Variants of a minibinder against a Myxococcota transcriptional repressor

The target is a transcriptional repressor from Myxococcota, or possibly one domain of it.

Target sequence: MAEPKQPTEALRSSLREAGLRATPARVAVLGVLRAAAAPLCHAEVVDLLDGRGGDPATVFRNLVTLVDAGFVHRTDVGDHVWRFEAGPAQGVSDPHDHAHFLCTECGEVTCMPGLLLKLPRGQPVPHSVRTRAVHIQVQGLCDECG

Starting binder, the first reference: PLDLSKYPAAYKRLYAALRADEDEDDDDAEVDARTTSILASMTPEELGDFPRFQNAYMDDVERRRQ

This is the structural model for those sequences.
């Protein structure tokens, strides 16, 4: 027997457990980031909210709060544009080791959490590469640009 | 510390409003009204600094967490 899922109430509960007020705007901002397939810049978050998070200053204020509380982190995917990405639902640290793809023509960004490195035999690589204690950025052309 | 000397003066007010919200249990509608009013007071040229200010503010937030 399955219970109905209530993702909005789960977000409110997580926020309250962290000592934050679960305002409608804050819940909306976090929800957009959790549903996103890629990290989003502030302008993209505002656009996807379509008014639900308030004006752009209110959206930014809530991004600040969520980053400070650890629900959201900033990432640079290699184009020097800072973007926001939600962490795990339970507040478990999300390792910074999953890869992002950047299209160098159009700027499209995609998360690739399943990317696997295959290391060459007999060639030295730094120990941090073998243990995956590295940040991986992939750049190329997306299917629309390539 | 965040250096606001290279920003239009309205960003000092915006910084103060954002900092006060971080430390207070204020009514969100009053905080929203204040930050909205500050942005609305800016010319398009002044608003052009908002992305740069955002990055600097977030760097400052992360520094303060250390």
């Amino acid at each position: 027997m399955a219970e109905p899922k209530q993702p909005t109430e789960a977000l409110r509960s997580s926020l309250r457990e962290a000592g934050l007020r679960a305002t409608p705007a804050r819940v909306a901002v976090l929800g957009v980031l959790r549903a996103a397939a890629a990290p989003l810049c502030h302008a993209e978050v505002v656009d996807l909210l379509d008014g639900r998070g308030g004006d752009p200053a209110t959206v930014f204020r809530n991004l600040v709060t969520l980053v400070d509380a650890g629900f959201v982190h900033r990432t640079d995917v290699g184009d020097h544009v800072w973007r926001f990405e939600a962490g795990p639902a339970q507040g478990v640290s999300d390792p910074h080791d999953h890869a992002h793809f950047l299209c160098t023509e159009c700027g499209e960004v995609t998360c690739m959490p399943g990317l696997l490195l295959k290391l060459p035999r007999g060639q030295p690589v730094p120990h941090s590469v073998r243990t995956r204690a590295v940040h991986i950025q992939v750049q190329g052309l997306c299917d629309e640009c390539g | 510390p965040l250096d606001l000397s290279k920003y239009p003066a309205a960003y000092k007010r915006l910084y103060a409003a954002l900092r006060a919200d971080e430390d207070e249990d204020d009514d969100d509608a009053e905080v929203d009204a204040r930050t909205t009013s500050i942005l609305a007071s800016m010319t398009p040229e002044e608003l052009g600094d908002f992305p740069r200010f955002q990055n600097a503010y977030m760097d400052d937030v992360e520094r303060r967490r250390q």

All structures and binding outcomes here come from computation, and none from experiment.

1. Is Asp21Tyr with Asp59Gln a predicted gain, a loss or neutral, given that binder Asp21 and Asp59 form salt bridges with target Arg61 and Arg74, respectively? It is neutral, so the reference stays. Tyr21 still lies against target Arg61 and hydrogen-bonds to Arg26, while Gln59 only grazes the target. Either the bridges matter little or the new bond offsets their loss.

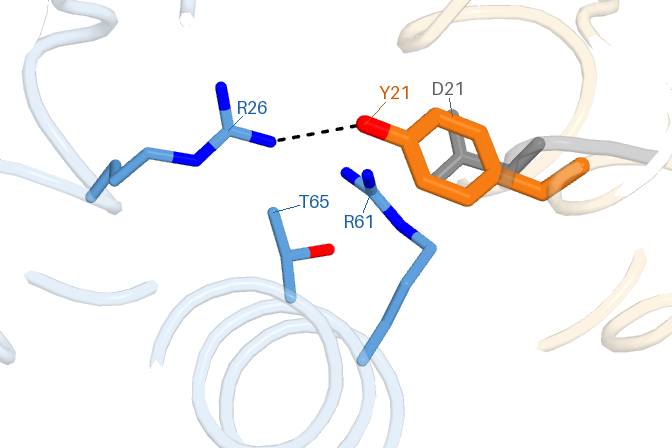
Asp21Tyr, with the old side chain gray, the new one orange, and target Arg26, Arg61 and Thr65 blue. In every panel, a dashed line is a polar contact in that particular model; only those that persist from model to model count as bonds in the text.

2. Binder Thr36 touches and hydrogen-bonds to target Asp55. What should Thr36Ala do to complex formation? Complex formation is predicted to be favoured, and this variant becomes the reference. Ala36 keeps the contact without the bond. Alanine may suit the binder's second helix better, and the bond may have been worth little.

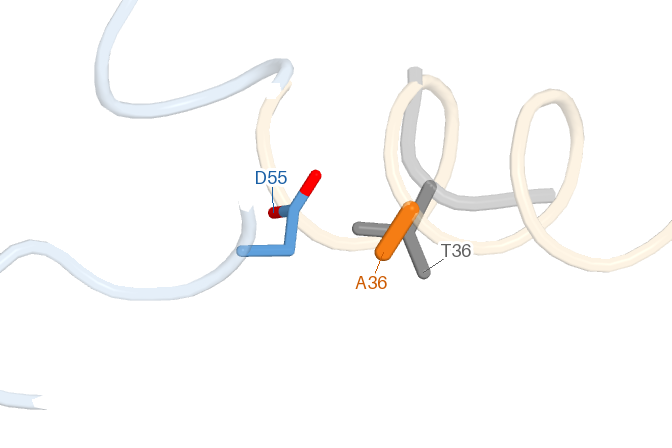
Thr36Ala beside target Asp55.

3. Binder Leu39 rests on target Pro56 and Ala57, and binder Met58 on target Phe60, Val64, Val67 and Arg74. Might Leu39Gln with Met58Ile be expected to bind more poorly? Yes, much poorer binding is expected. Gln39 trades its packing for a hydrogen bond to the target's Ala57 backbone, Ile58 exchanges target Val67 for Phe84, and binder Ala36 leaves target Asp55. Lost nonpolar packing or a β-branched residue in a helix could be responsible.

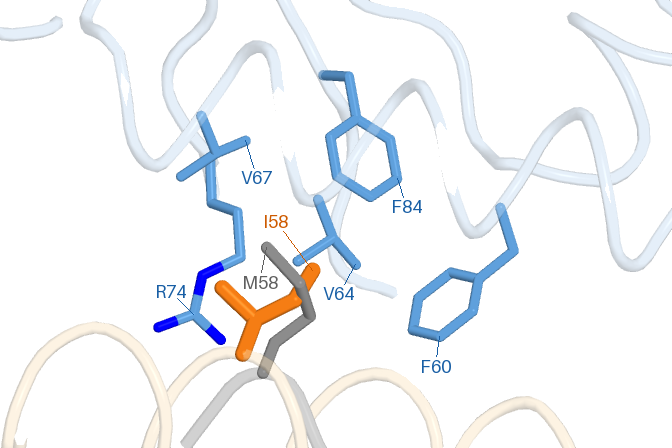
Met58Ile among target Phe60, Val64, Val67, Arg74 and Phe84.

4. Binder Asp21 pairs with target Arg61, while binder Thr35 only skims target Asp55, Ala57 and Thr58. Is it true that Asp21Gly with Thr35Leu should bind more poorly? No, it is predicted to bind more strongly, and both mutations join the reference. Gly21 nearly loses touch with target Arg61, but Leu35 packs against that arginine and Ala57. The added packing plausibly outweighs the lost bridge, though this trial cannot separate the mutations.

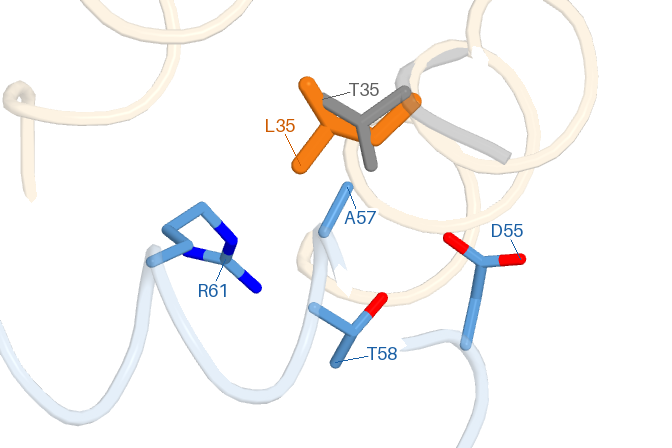
Thr35Leu with target Asp55, Ala57, Thr58 and Arg61.

5. Glu24, in a binder loop, forms salt bridges with target Arg21 and Arg26, and also holds Arg21 through packing and a backbone hydrogen bond. Is predicted binding weaker or stronger with Glu24Asp? Neither, and the reference stays. The shorter Asp24 keeps only the Arg21 bridge, suggesting that the other contacts add little.

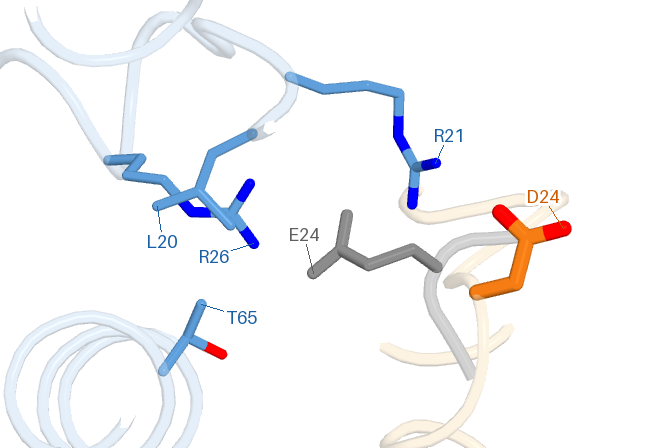
Glu24Asp near target Leu20, Arg21, Arg26 and Thr65.

6. Binder Asp32 hydrogen-bonds to target Thr58 and pairs with Arg61, while binder Ala36 touches target Asp55. Is Asp32Tyr with Ala36His a gain, a loss or neutral? It is a large predicted loss. Tyr32 touches target Thr58 and hydrogen-bonds to Asn62, and His36 bonds to target Asp55. However, target Arg61 loses its bridges to binder positions 28 and 32, and the binder's loop contacts shift. Lost charge or added bulk may outweigh the new bonds.

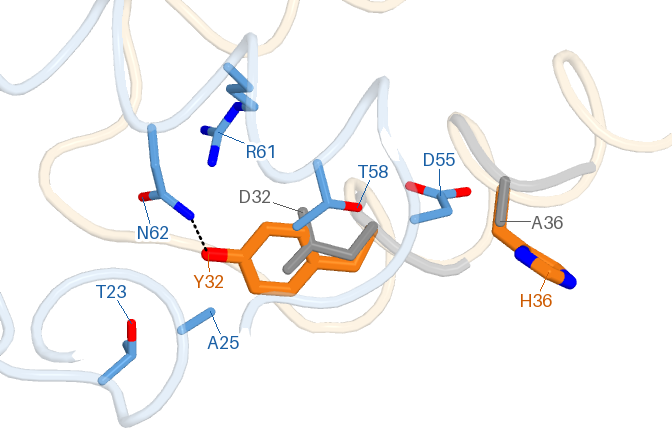
Asp32Tyr and Ala36His with target residues including Asp55, Thr58, Arg61 and Asn62.

7. Binder Leu39 covers target Pro56 and Ala57, and binder Phe50 meets target His42 and Pro56. How should Leu39Val with Phe50Tyr affect complex formation? It is predicted to be disfavoured. Both new residues make only glancing contact. Valine may be too short, and tyrosine's hydroxyl may displace the ring, but their shares of the loss are unknown.

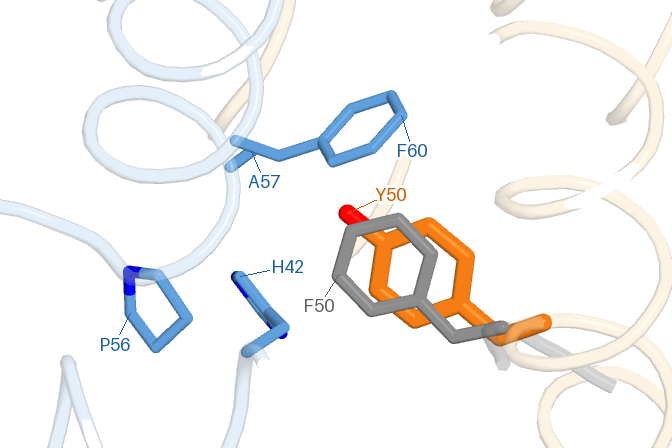
Phe50Tyr with target His42, Pro56, Ala57 and Phe60.

8. Asp23, in the binder's loop, hardly reaches target Arg21. Might Asp23Ser be expected to weaken binding? No, predicted binding is similar, and the reference stays. Ser23 is just as peripheral, so there is probably little to lose.

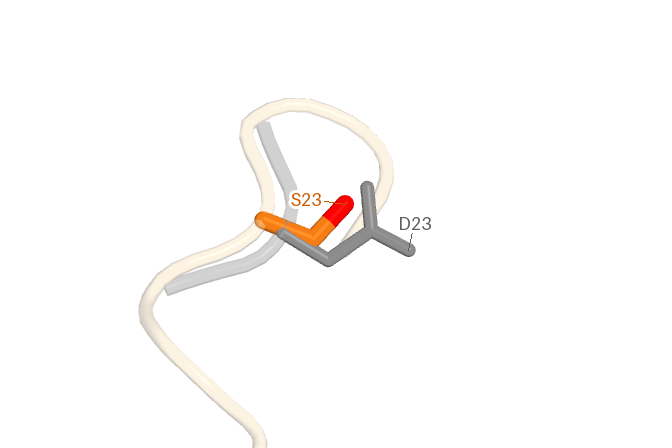
Asp23Ser, with no target residue near enough to draw.

9. Binder Val31 leans on target Arg61, and binder Met58 on target Phe60, Val64, Val67, Arg74 and Phe84. A colleague expects Val31Glu with Met58Asp to bind more poorly; does the prediction agree? Yes, by a wide margin. The variant cannot be placed reliably on the target, so its contacts are unknown. Burying a short, charged aspartate in a largely nonpolar patch is a likely cost, although Glu31 may contribute.

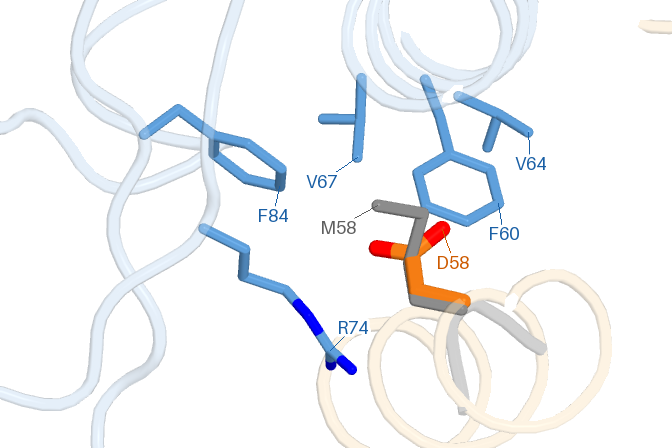
Met58Asp, laid onto the reference pose, with target Phe60, Val64, Val67, Arg74 and Phe84.

10. Binder Leu39 sits on target Pro56 and Ala57. Is modelled binding weaker or stronger with Leu39Phe? Neither, so leucine stays. Phe39 covers the same two residues, and binder Phe50 gains contact with target Phe60. Either large nonpolar side chain seems to serve.

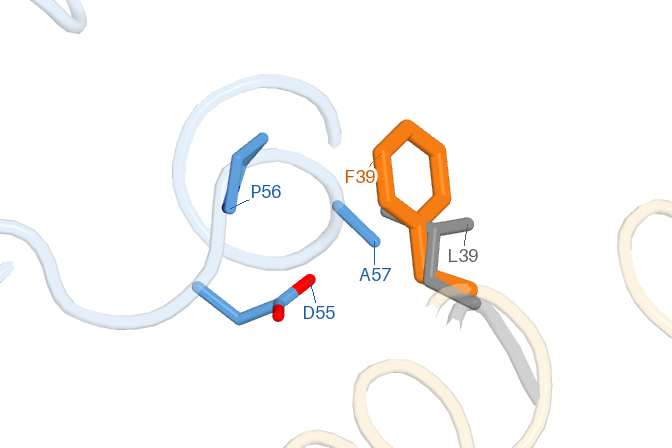
Leu39Phe beside target Asp55, Pro56 and Ala57.

11. Binder Glu24 engages target Arg21 and Arg26, and binder Val61 touches target Val64. Does Glu24Phe with Val61Ala count as a gain, a loss or neutral? It is predicted to be neutral and is not kept. Neither new residue holds a lasting contact. Binder Asp28 loses its bridge to target Arg21, while binder Asp25 gains one to target Arg26, so neighbouring acids may partly substitute for one another.

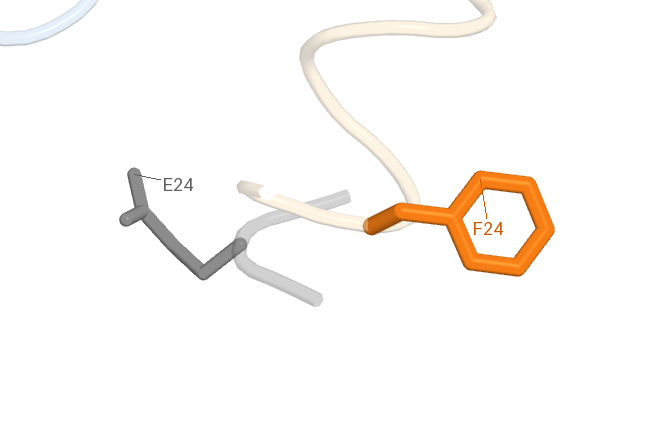
Glu24Phe, with the old binder laid onto the new pose and no target residue near enough to draw.

12. Binder Gln54 lies against target His42 and Phe60 and hydrogen-bonds to the histidine. What should Gln54Met do to complex formation? It is predicted to leave it about the same, so glutamine stays. Met54 keeps both packing contacts without the bond, suggesting that the bond is dispensable.

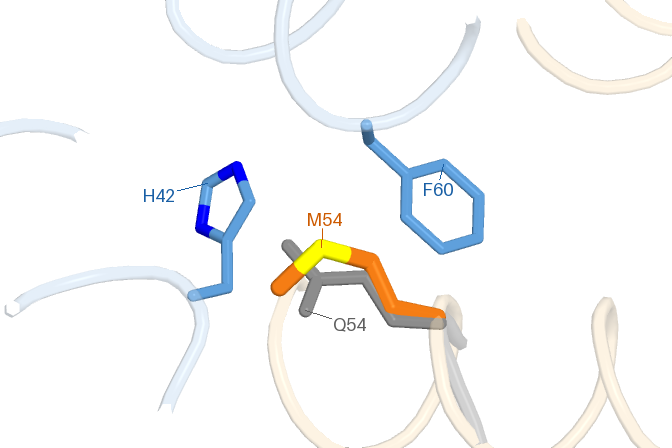
Gln54Met with target His42 and Phe60.

13. Binder Asn55 rests against target Trp82. Might Asn55Gly be expected to bind more poorly? No, similar binding is expected, and the reference stays. Gly55 only brushes target Arg74 and Trp82, while binder Phe50 picks up target Phe60. The asparagine's contact appears to be minor.

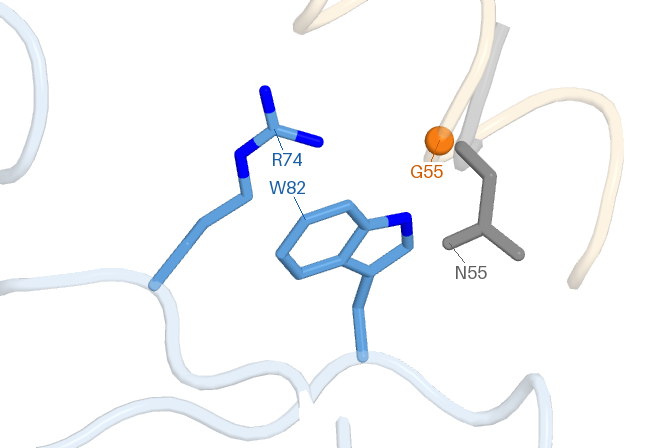
Asn55Gly near target Arg74 and Trp82.

14. Binder Leu39 contacts target Pro56 and Ala57, and binder Gln54 contacts target His42 and Phe60. Is it true that Leu39Met with Gln54Phe should bind more poorly? Yes, that is the prediction. Met39 shifts to target Asp55 and Ala57, and Phe54 keeps the packing without the hydrogen bond. Despite new contacts with target Arg26 and Trp82, binder Leu18 loses target Arg61, and binder Tyr57 and Met58 lose target Val64. Either mutation may unsettle the central packing.

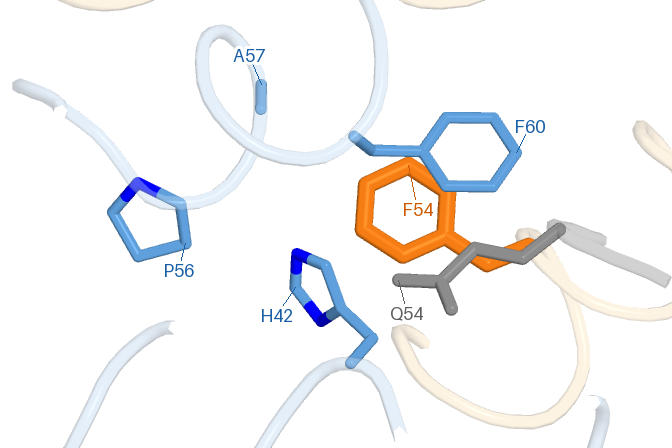
Gln54Phe with target His42, Pro56, Ala57 and Phe60.

15. Binder Met58 reaches target Phe60, Val64, Val67, Arg74 and Phe84. Is predicted binding weaker or stronger with Met58Gln? Neither, and methionine stays. Gln58 retains target Phe60, Val64 and Arg74. Its long, flexible, uncharged side chain may mimic methionine in a way that isoleucine and aspartate do not.

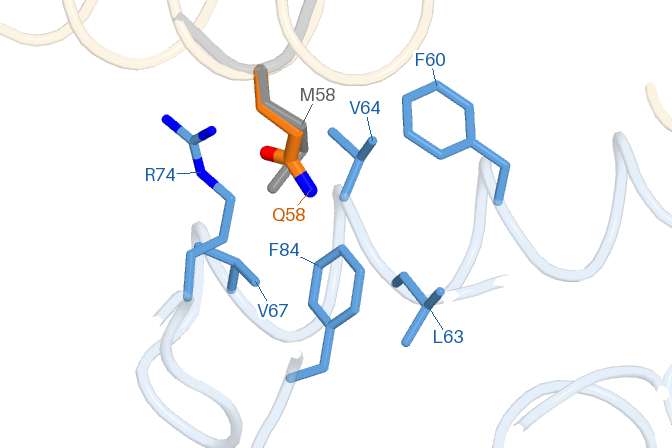
Met58Gln among target Phe60, Leu63, Val64, Val67, Arg74 and Phe84.

16. Binder Glu24 pairs with target Arg21 and Arg26, and binder Leu35 lies on target Ala57 and Arg61. Is Glu24Asp with Leu35Ala a gain, a loss or neutral? It is a predicted loss. Both new residues scarcely reach the target, although hydrogen bonds to target Arg61 and Arg74 appear elsewhere. Since Glu24Asp alone is neutral in trial 5, the missing leucine packing is the likely cause.

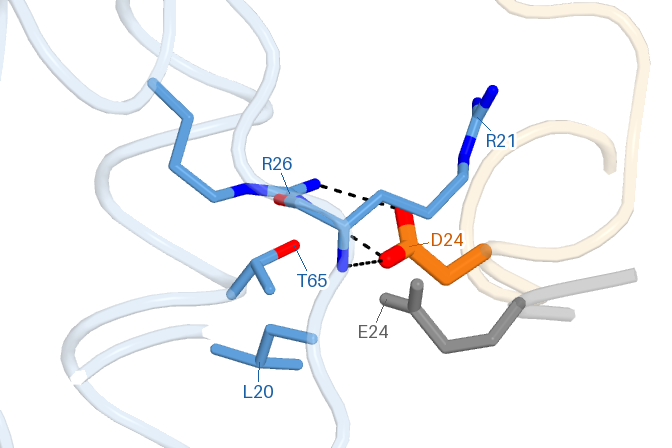
Glu24Asp with target Leu20, Arg21, Arg26 and Thr65.

17. Binder Phe50 meets target His42 and Pro56, and binder Tyr57 meets target Phe60 and Val64. How should Phe50Ile with Tyr57Trp affect complex formation? It is predicted to be strongly disfavoured. No dependable arrangement of the complex emerges, so contacts cannot explain the result. Removing one ring or enlarging the other may spoil the fit.

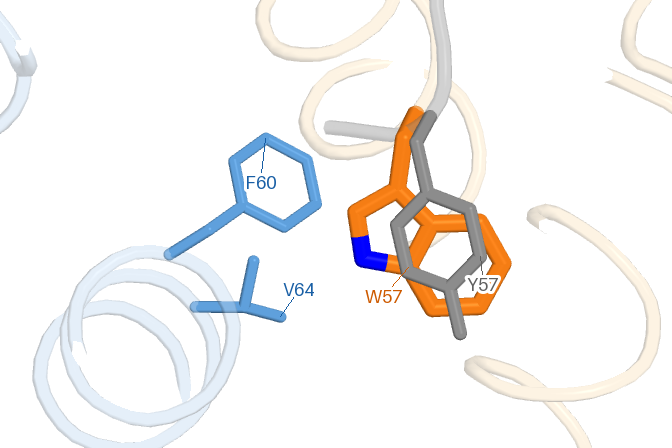
Tyr57Trp with target Phe60 and Val64.

The best design overall comes from trial 4 and carries Asp21Gly, Thr35Leu and Thr36Ala. Its interface is modelled with confidence, and it is predicted to bind far better than the start.

Final sequence: PLDLSKYPAAYKRLYAALRAGEDEDDDDAEVDARLASILASMTPEELGDFPRFQNAYMDDVERRRQ

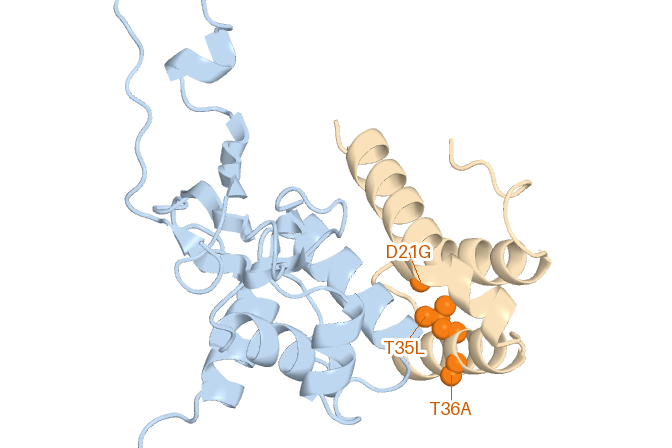
The final complex, with the target pale blue, the binder pale orange and side chains that differ from the start as orange spheres.

The predictions favour a binder that covers target Pro56, Ala57, Phe60 and Val64 with well-fitted, mostly nonpolar side chains. On the binder's second helix, that means leucine at 35, a small alanine at 36, and leucine or phenylalanine at 39. On the third, they favour keeping Phe50 and Tyr57, with methionine or glutamine at 54 and 58. Binder Leu18, Val31 and Leu35 pack around target Arg61, while binder Asp28 and Asp32 complement its charge. Binder Glu62 and Arg65 pair with target Arg74 and Asp68, though no trial tests those bridges.

Binder positions 23, 24, 55, 59 and 61 tolerate the changes tried. The predictions disfavour shrinking binder residue 35 and, on the evidence of paired mutations only, a short or polar residue at 39, bulk at 32 and 36, acids at 31 and 58, and reshaped side chains at 50 and 57. Isoleucine at 58 and the pairing of Met39 with Phe54 also appear only in losing variants. Extra hydrogen bonds do not reliably make up for disturbed packing.